The target is a regulator from Aeromonas, possibly a single domain of it.

Target sequence: MSANNITIKIATIATPFETYCSEHRVAKGTARKMLHDGRLTAMPRNKANDNIMINMVAETVKAVESANLKNVVIVVG

Starting nanobody, numbered sequentially along the chain: QVQLQESGGGLVQAGGSLRLSCAASGNISSNSSMGWYRQAPGKEREFVAAISSRGILAYADSVKGRFTISRDNAKNTVYLQMNSLKPEDTAVYYCASDYGEYWGQGTQVTVSS

Modelled complex:
Amino acid sequence: MSANNITIKIATIATPFETYCSEHRVAKGTARKMLHDGRLTAMPRNKANDNIMINMVAETVKAVESANLKNVVIVVG
Amino acid sequence: QVQLQESGGGLVQAGGSLRLSCAASGNISSNSSMGWYRQAPGKEREFVAAISSRGILAYADSVKGRFTISRDNAKNTVYLQMNSLKPEDTAVYYCASDYGEYWGQGTQVTVSS
Repeated sequence: MSANNITIKIATIATPFETYCSEHRVAKGTARKMLHDGRLTAMPRNKANDNIMINMVAETVKAVESANLKNVVIVVG
Repeated sequence: QVQLQESGGGLVQAGGSLRLSCAASGNISSNSSMGWYRQAPGKEREFVAAISSRGILAYADSVKGRFTISRDNAKNTVYLQMNSLKPEDTAVYYCASDYGEYWGQGTQVTVSS
């Protein structure tokens, strides 16, 4: 890789569904449709419990790829 | 079904290097992201690094600059080059696909002081 032109720092790999919706200003119903049709990625669940965690690395990667950005590195933590 | 097989772990002195490999087989998509997590005794499993199918890289802040993730799509294999190893890097390292949907058995990395 050439010199790093862009670093995107994110705080955590996972964010609770309701926190994601609040912080990104997405209606919960819309976000549920996006989960169902694959436009939004959740973390795999260890149990069939009901707490949905949004995969922030996956969402950030998708945003980078859709913008066709090059020389981007994501840093977590 | 996806099977992940890690290799390359072992015992190394602080400041040393190791290269981990993870071979994926089964119904893995060429669009799958691949990554590494680690777990030390008594601690939660933590994220180390990931690489998307298009080559976008992600690293935990604690390993950036010391660890490098790469992949060989023709072999369905992902690598983790670990340099400047520290005792706190001691853990079982797990290969994962699709951000933890599938896991390998893990490979032990032990860094002695």

None of these binders was made or assayed, so every structure and outcome is a prediction.

## Trial 1: Y99F

The CDR3 swap Y99F was predicted to leave binding about the same. Tyrosine had rested against target N55, V57 and A58. Phenylalanine, which lacks the hydroxyl, touched target A58 and V61, while binder F47 picked up target V57. The hydroxyl appeared dispensable, and the starting design remained the current lead.

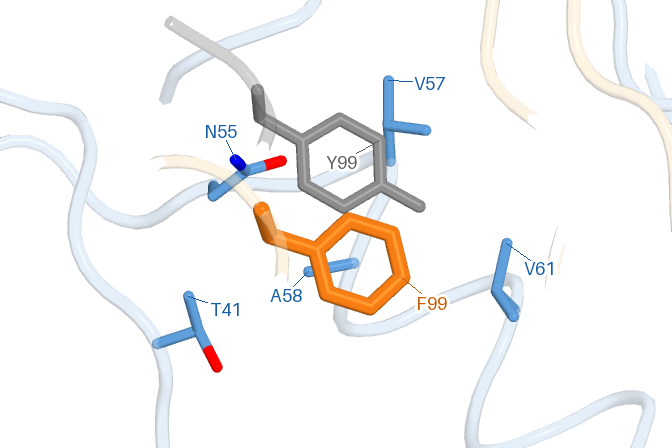
Y99F near target N55, V57, A58 and V61, with the old side chain in gray, the new one in orange and target residues in blue. Each close-up shows one of several predicted models, with close polar atoms joined by dashes; the text counts only contacts that most of the models share.

## Trial 2: Y99W

Y99W ranked level with the current lead and was not kept. The larger ring retained target V57 and A58, gave up N55 and reached T41 and V61. All three aromatics thus fared alike, suggesting that this surface accepts a ring without favoring a particular one.

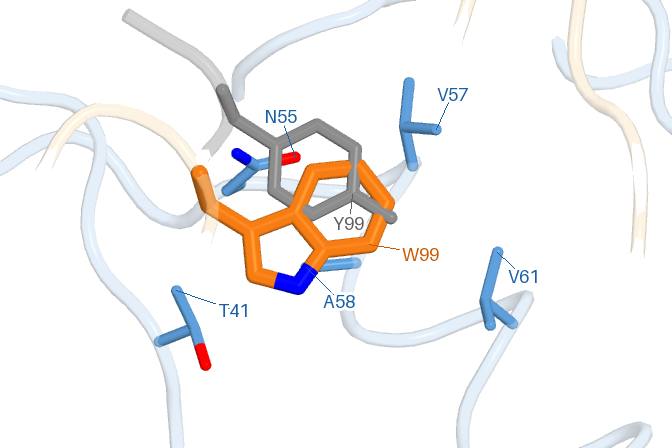
Y99W near target T41, V57, A58 and V61.

## Trial 3: R54Y/I56N

The CDR2 pair R54Y/I56N scored far below the current lead. Binder R54 had lain against target E65, and I56 against the helix residues V61, V64 and E65. The variant could not be placed reliably, so its contacts were unknown. Asparagine may have suited the valines poorly, but the swaps' effects could not be separated.

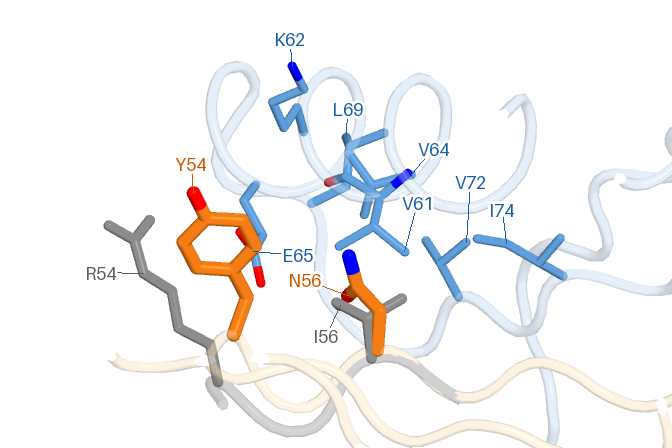
R54Y/I56N laid onto the earlier design's pose, near target V61, V64 and E65.

## Trial 4: R54N

With R54N, no real change in affinity was expected. Asparagine stayed against target E65 and formed a hydrogen bond to it. Arginine's positive charge therefore seemed unnecessary, even beside a glutamate. The current lead stood.

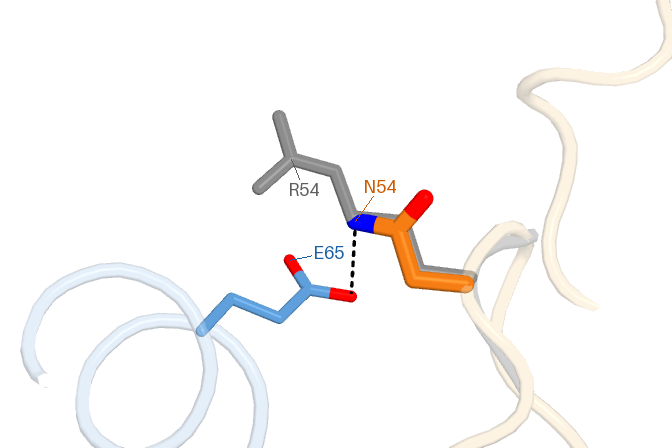
R54N beside target E65.

## Trial 5: I56T

I56T was predicted to bind better and became the current lead. Isoleucine had made only nonpolar contact with target V61, V64 and E65. Threonine lost V64, but kept V61 and hydrogen-bonded to E65, and binder F47 gained target V57. With both a methyl and a hydroxyl, threonine plausibly matched a helix face where a valine adjoins an acid.

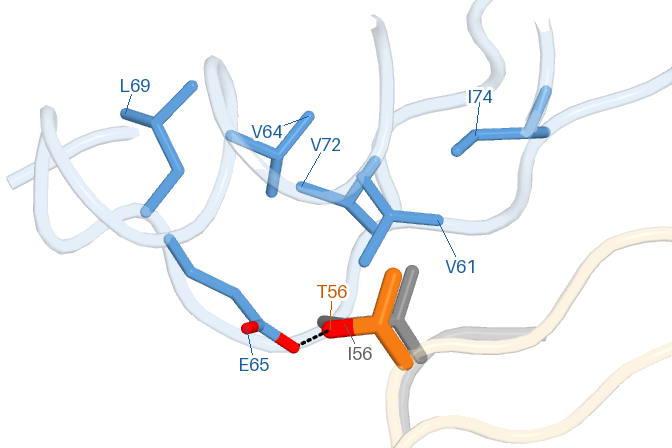
I56T near target V61, V64 and E65.

## Trial 6: G100W

G100W, in CDR3, was expected to enhance affinity. Glycine had only grazed target P44, whereas tryptophan lay against the loop residues M43 and P44 and the helix residue V57. Binder K64 also gained target V73. Meanwhile, binder F47 lost target V57, binder Y99 lost target N55, and binder R54 lost a hydrogen bond to the backbone of target E65. Covering a hydrophobic patch with a broad ring probably outweighed these losses. The swap joined I56T in the current lead.

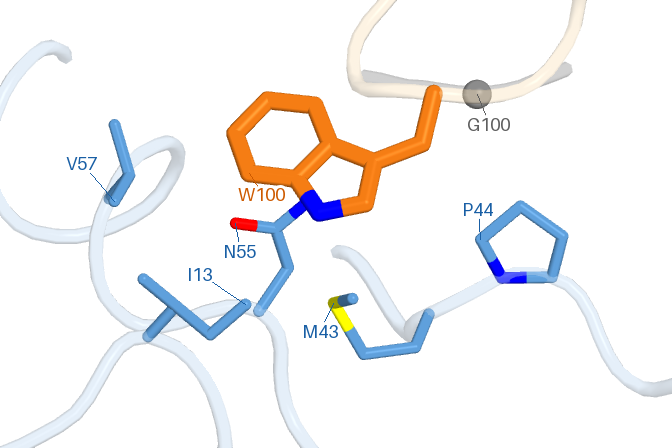
G100W near target M43, P44 and V57.

## Trial 7: S52A

S52A, in CDR2, ranked worse than the current lead and was dropped. Serine had hydrogen-bonded to target E65; alanine could not, and touched target V61 instead. Binder R54 regained its bond to the E65 backbone, while binder K64 lost target V73. The missing hydroxyl was the likeliest cause of the decline.

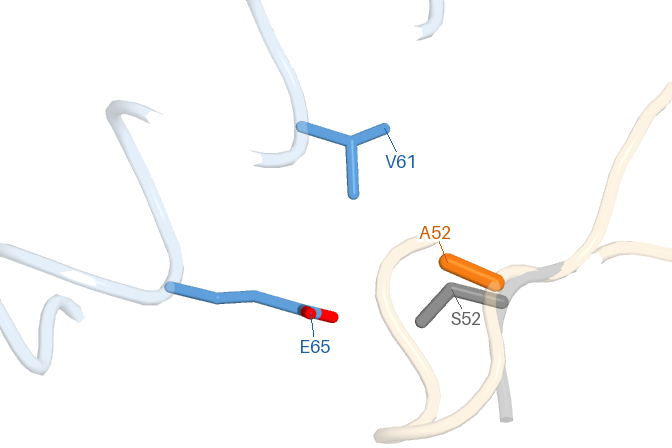
S52A near target V61 and E65.

## Trial 8: L57Y

The CDR2 swap L57Y was predicted to diminish binding, so leucine stayed. The backbone hydrogen bond from this position to target I74, in a strand, survived. Tyrosine added contact with target V73, and binder T56 reached target V64. These added contacts did not explain the poorer result.

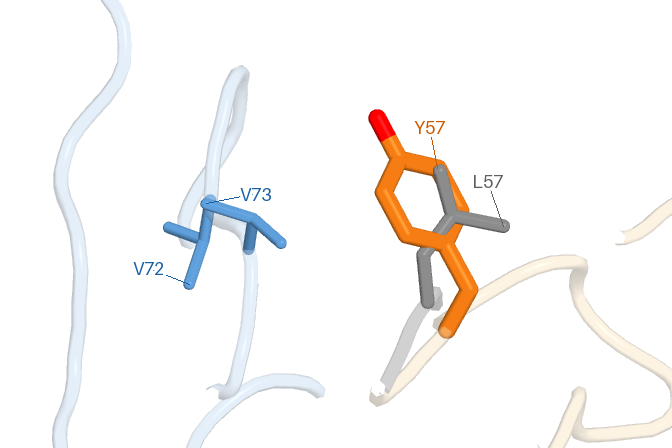
L57Y near target V72 and V73.

## Trial 9: T56P/W100I

T56P/W100I was expected to reduce affinity sharply and was discarded. Proline touched target V64 and E65 but lost threonine's contact with V61 and its hydrogen bond to E65. Isoleucine kept only P44 of the target patch that tryptophan had covered.

The binder also settled differently. Its Y37 met target M43 and hydrogen-bonded to N55, and its F47 met target V57, while its Y59 and Y99 lost target V73 and A58, respectively. Both swaps replaced residues that had helped earlier, so either or both could have been responsible.

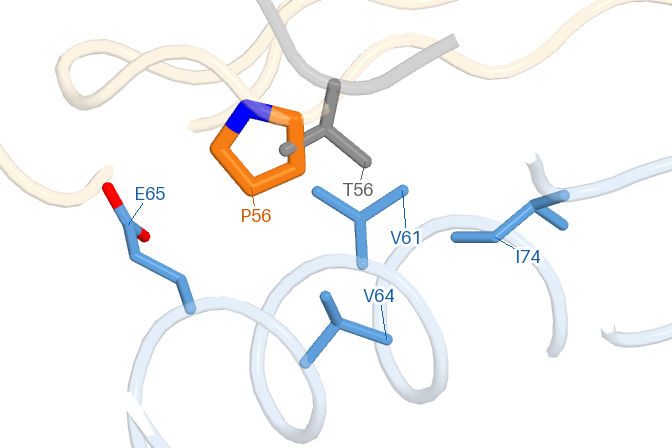
T56P near target V61, V64 and E65.

## Trial 10: A58V/E101D

A58V/E101D scored above the current lead and replaced it, retaining I56T and G100W. In CDR2, binder A58 had touched target I74, and valine bridged from that strand residue to V57 on the target's helix. In CDR3, position 101 only brushed target P44, whether as glutamate or aspartate. Fuller hydrophobic packing by valine was a plausible explanation, although neither swap was tried alone.

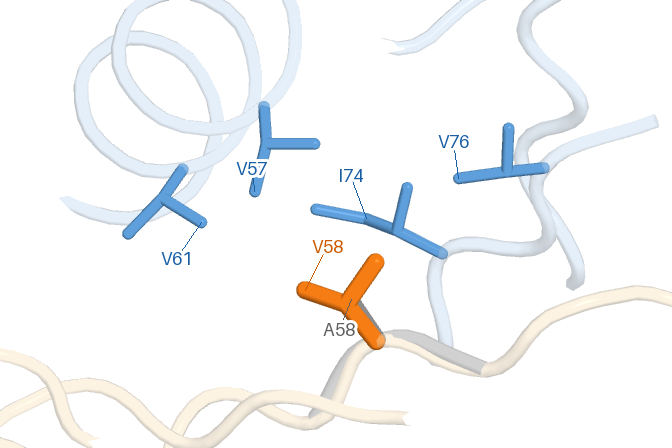
A58V near target V57, V61, I74 and V76.

## Trial 11: L57G

L57G made little difference to predicted binding and was not adopted. Glycine preserved the backbone hydrogen bond to target I74. Such a bond needs no side chain, which probably explains why removing leucine's cost so little.

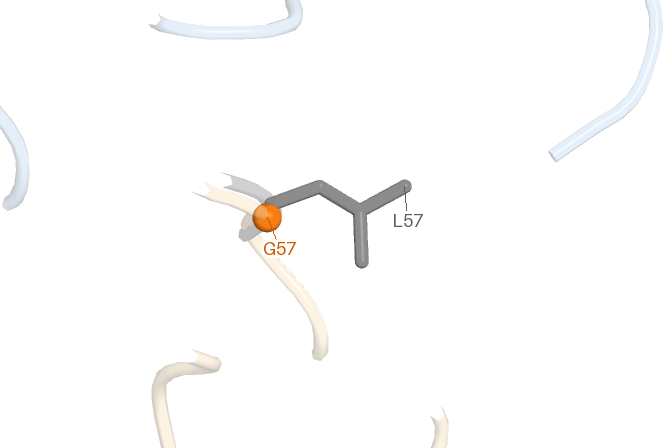
L57G, with no target residue close enough to be drawn.

## Trial 12: L57A

L57A ranked about even with the current lead, which stayed in place. Again the backbone bond to target I74 held. Leucine, glycine and alanine appeared interchangeable here, although the poorer result with tyrosine showed that the tolerance had limits.

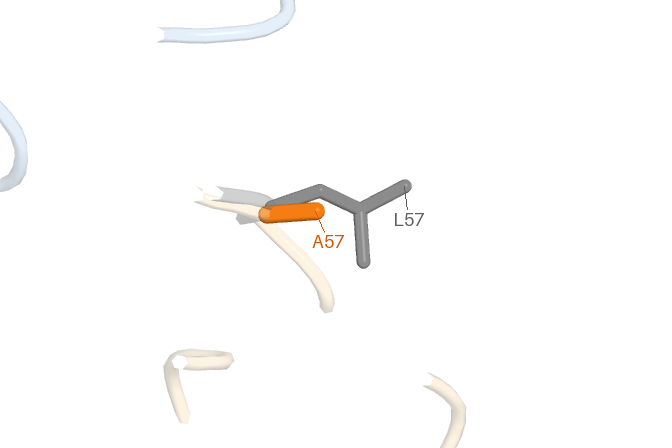
L57A, with no target residue near enough to appear.

## Trial 13: S52Q

S52Q was predicted to bind far worse, and serine was retained. Although glutamine can donate hydrogen bonds, it did not reproduce serine's bond to target E65. It lay against target V61, which binder T56 no longer touched. Alanine had lost the same bond at a smaller cost, so the longer side chain may also have crowded its neighbor off the helix.

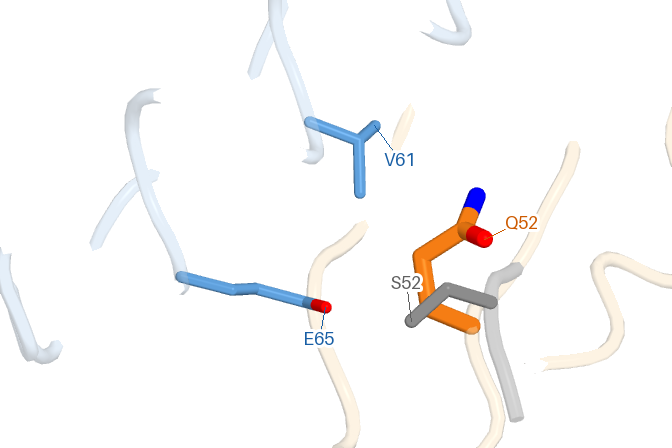
S52Q near target V61 and E65.

## Trial 14: R54L

R54L was expected to leave affinity essentially unchanged and was not carried forward. Leucine rested against target E65 as arginine had. Charged, polar and nonpolar residues had now ranked alike here, suggesting that this contact depended little on side-chain chemistry.

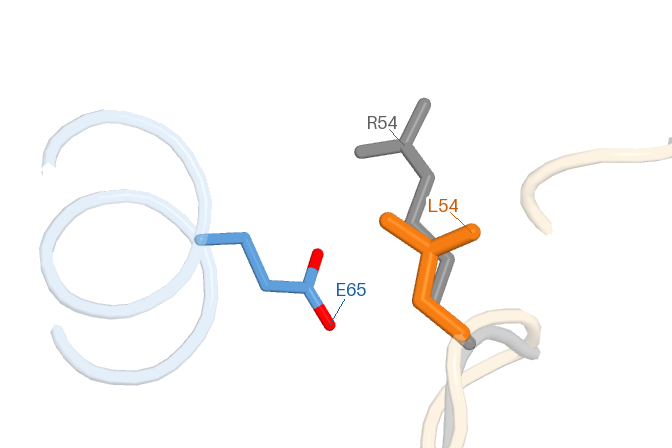
R54L beside target E65.

## Trial 15: L57I/V58D

L57I/V58D ranked far worse than the current lead and was set aside. Binder L57 had supplied a backbone bond to target I74, and binder V58 had nestled against target V57 and I74. No dependable binding arrangement emerged for the variant. Burying aspartate's charge among hydrophobic residues would be costly, making it the likelier cause, but a contribution from isoleucine could not be excluded.

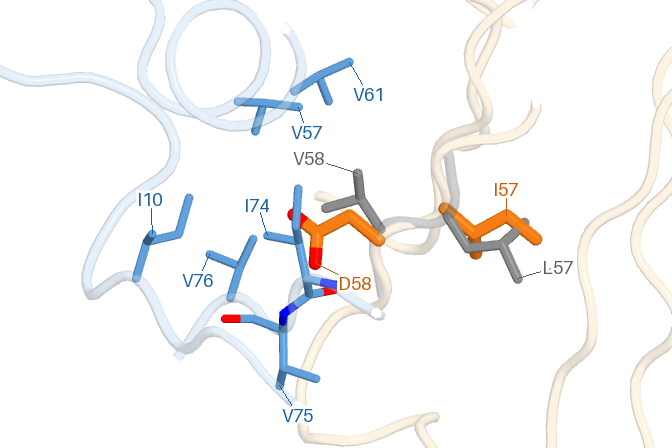
L57I/V58D laid onto the earlier design's pose, near target V57, V61, I74 and V76.

## Trial 16: T56R

T56R scored below the current lead, so threonine stayed. Arginine kept contact with target V61, added V64 and hydrogen-bonded to the backbone of target L69 and V72. Despite its opposite charge, it did not take over threonine's hydrogen bond to target E65. A short side chain bonding to that glutamate seemed more valuable than a long one reaching past it.

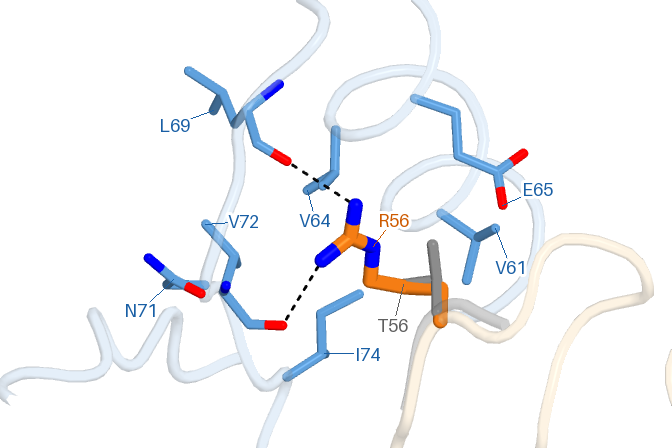
T56R near target V61, V64, E65, L69 and V72.

## The final design

The best design was I56T/A58V/G100W/E101D. It was predicted to bind far better than the starting nanobody, and its interface was modelled with confidence.

Final sequence: QVQLQESGGGLVQAGGSLRLSCAASGNISSNSSMGWYRQAPGKEREFVAAISSRGTLVYADSVKGRFTISRDNAKNTVYLQMNSLKPEDTAVYYCASDYWDYWGQGTQVTVSS

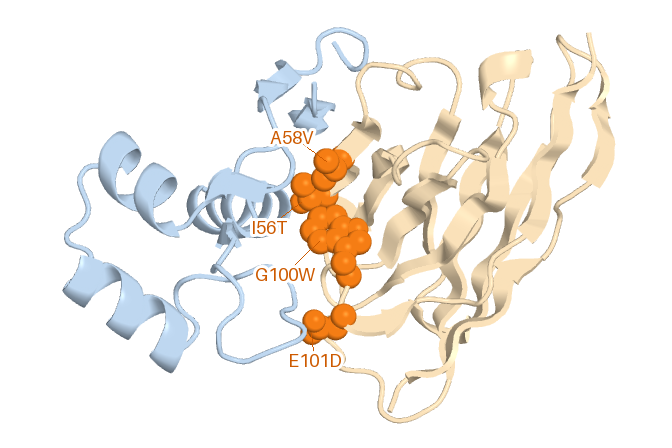
The whole final complex, with the target in pale blue, the binder in pale orange and the side chains that differ from the start as orange spheres.

## What the target wants

The predictions favored a binder that paired with the target's strand through backbone hydrogen bonds, from binder L57 and Y59 to target I74 and from binder Y59 and D61 to target V76. Framework residues flanked this pairing, with binder Y37 and F47 against target I13 and binder K64 against target V73 and V75. Of these binder positions, only 57 was varied.

Beside target E65, the predictions favored small hydroxyl-bearing residues: serine at binder position 52 and threonine at 56, which also touched target V61. Hydrophobic surfaces suited tryptophan at binder position 100, finally covering target M43, P44, N55 and V57, and probably valine at 58, between target V57 and I74. Binder position 54 accepted arginine, asparagine or leucine, 57 accepted leucine, alanine or glycine, and 99 accepted any aromatic tried.

The predictions argued against alanine or glutamine at binder position 52, arginine at 56 and tyrosine at 57. R54Y/I56N, T56P/W100I and L57I/V58D were strongly disfavored, but only as pairs. Added contacts alone did not ensure better predicted binding; the favored designs kept their hydrogen bonds to target E65 while covering more of the nearby hydrophobic surface.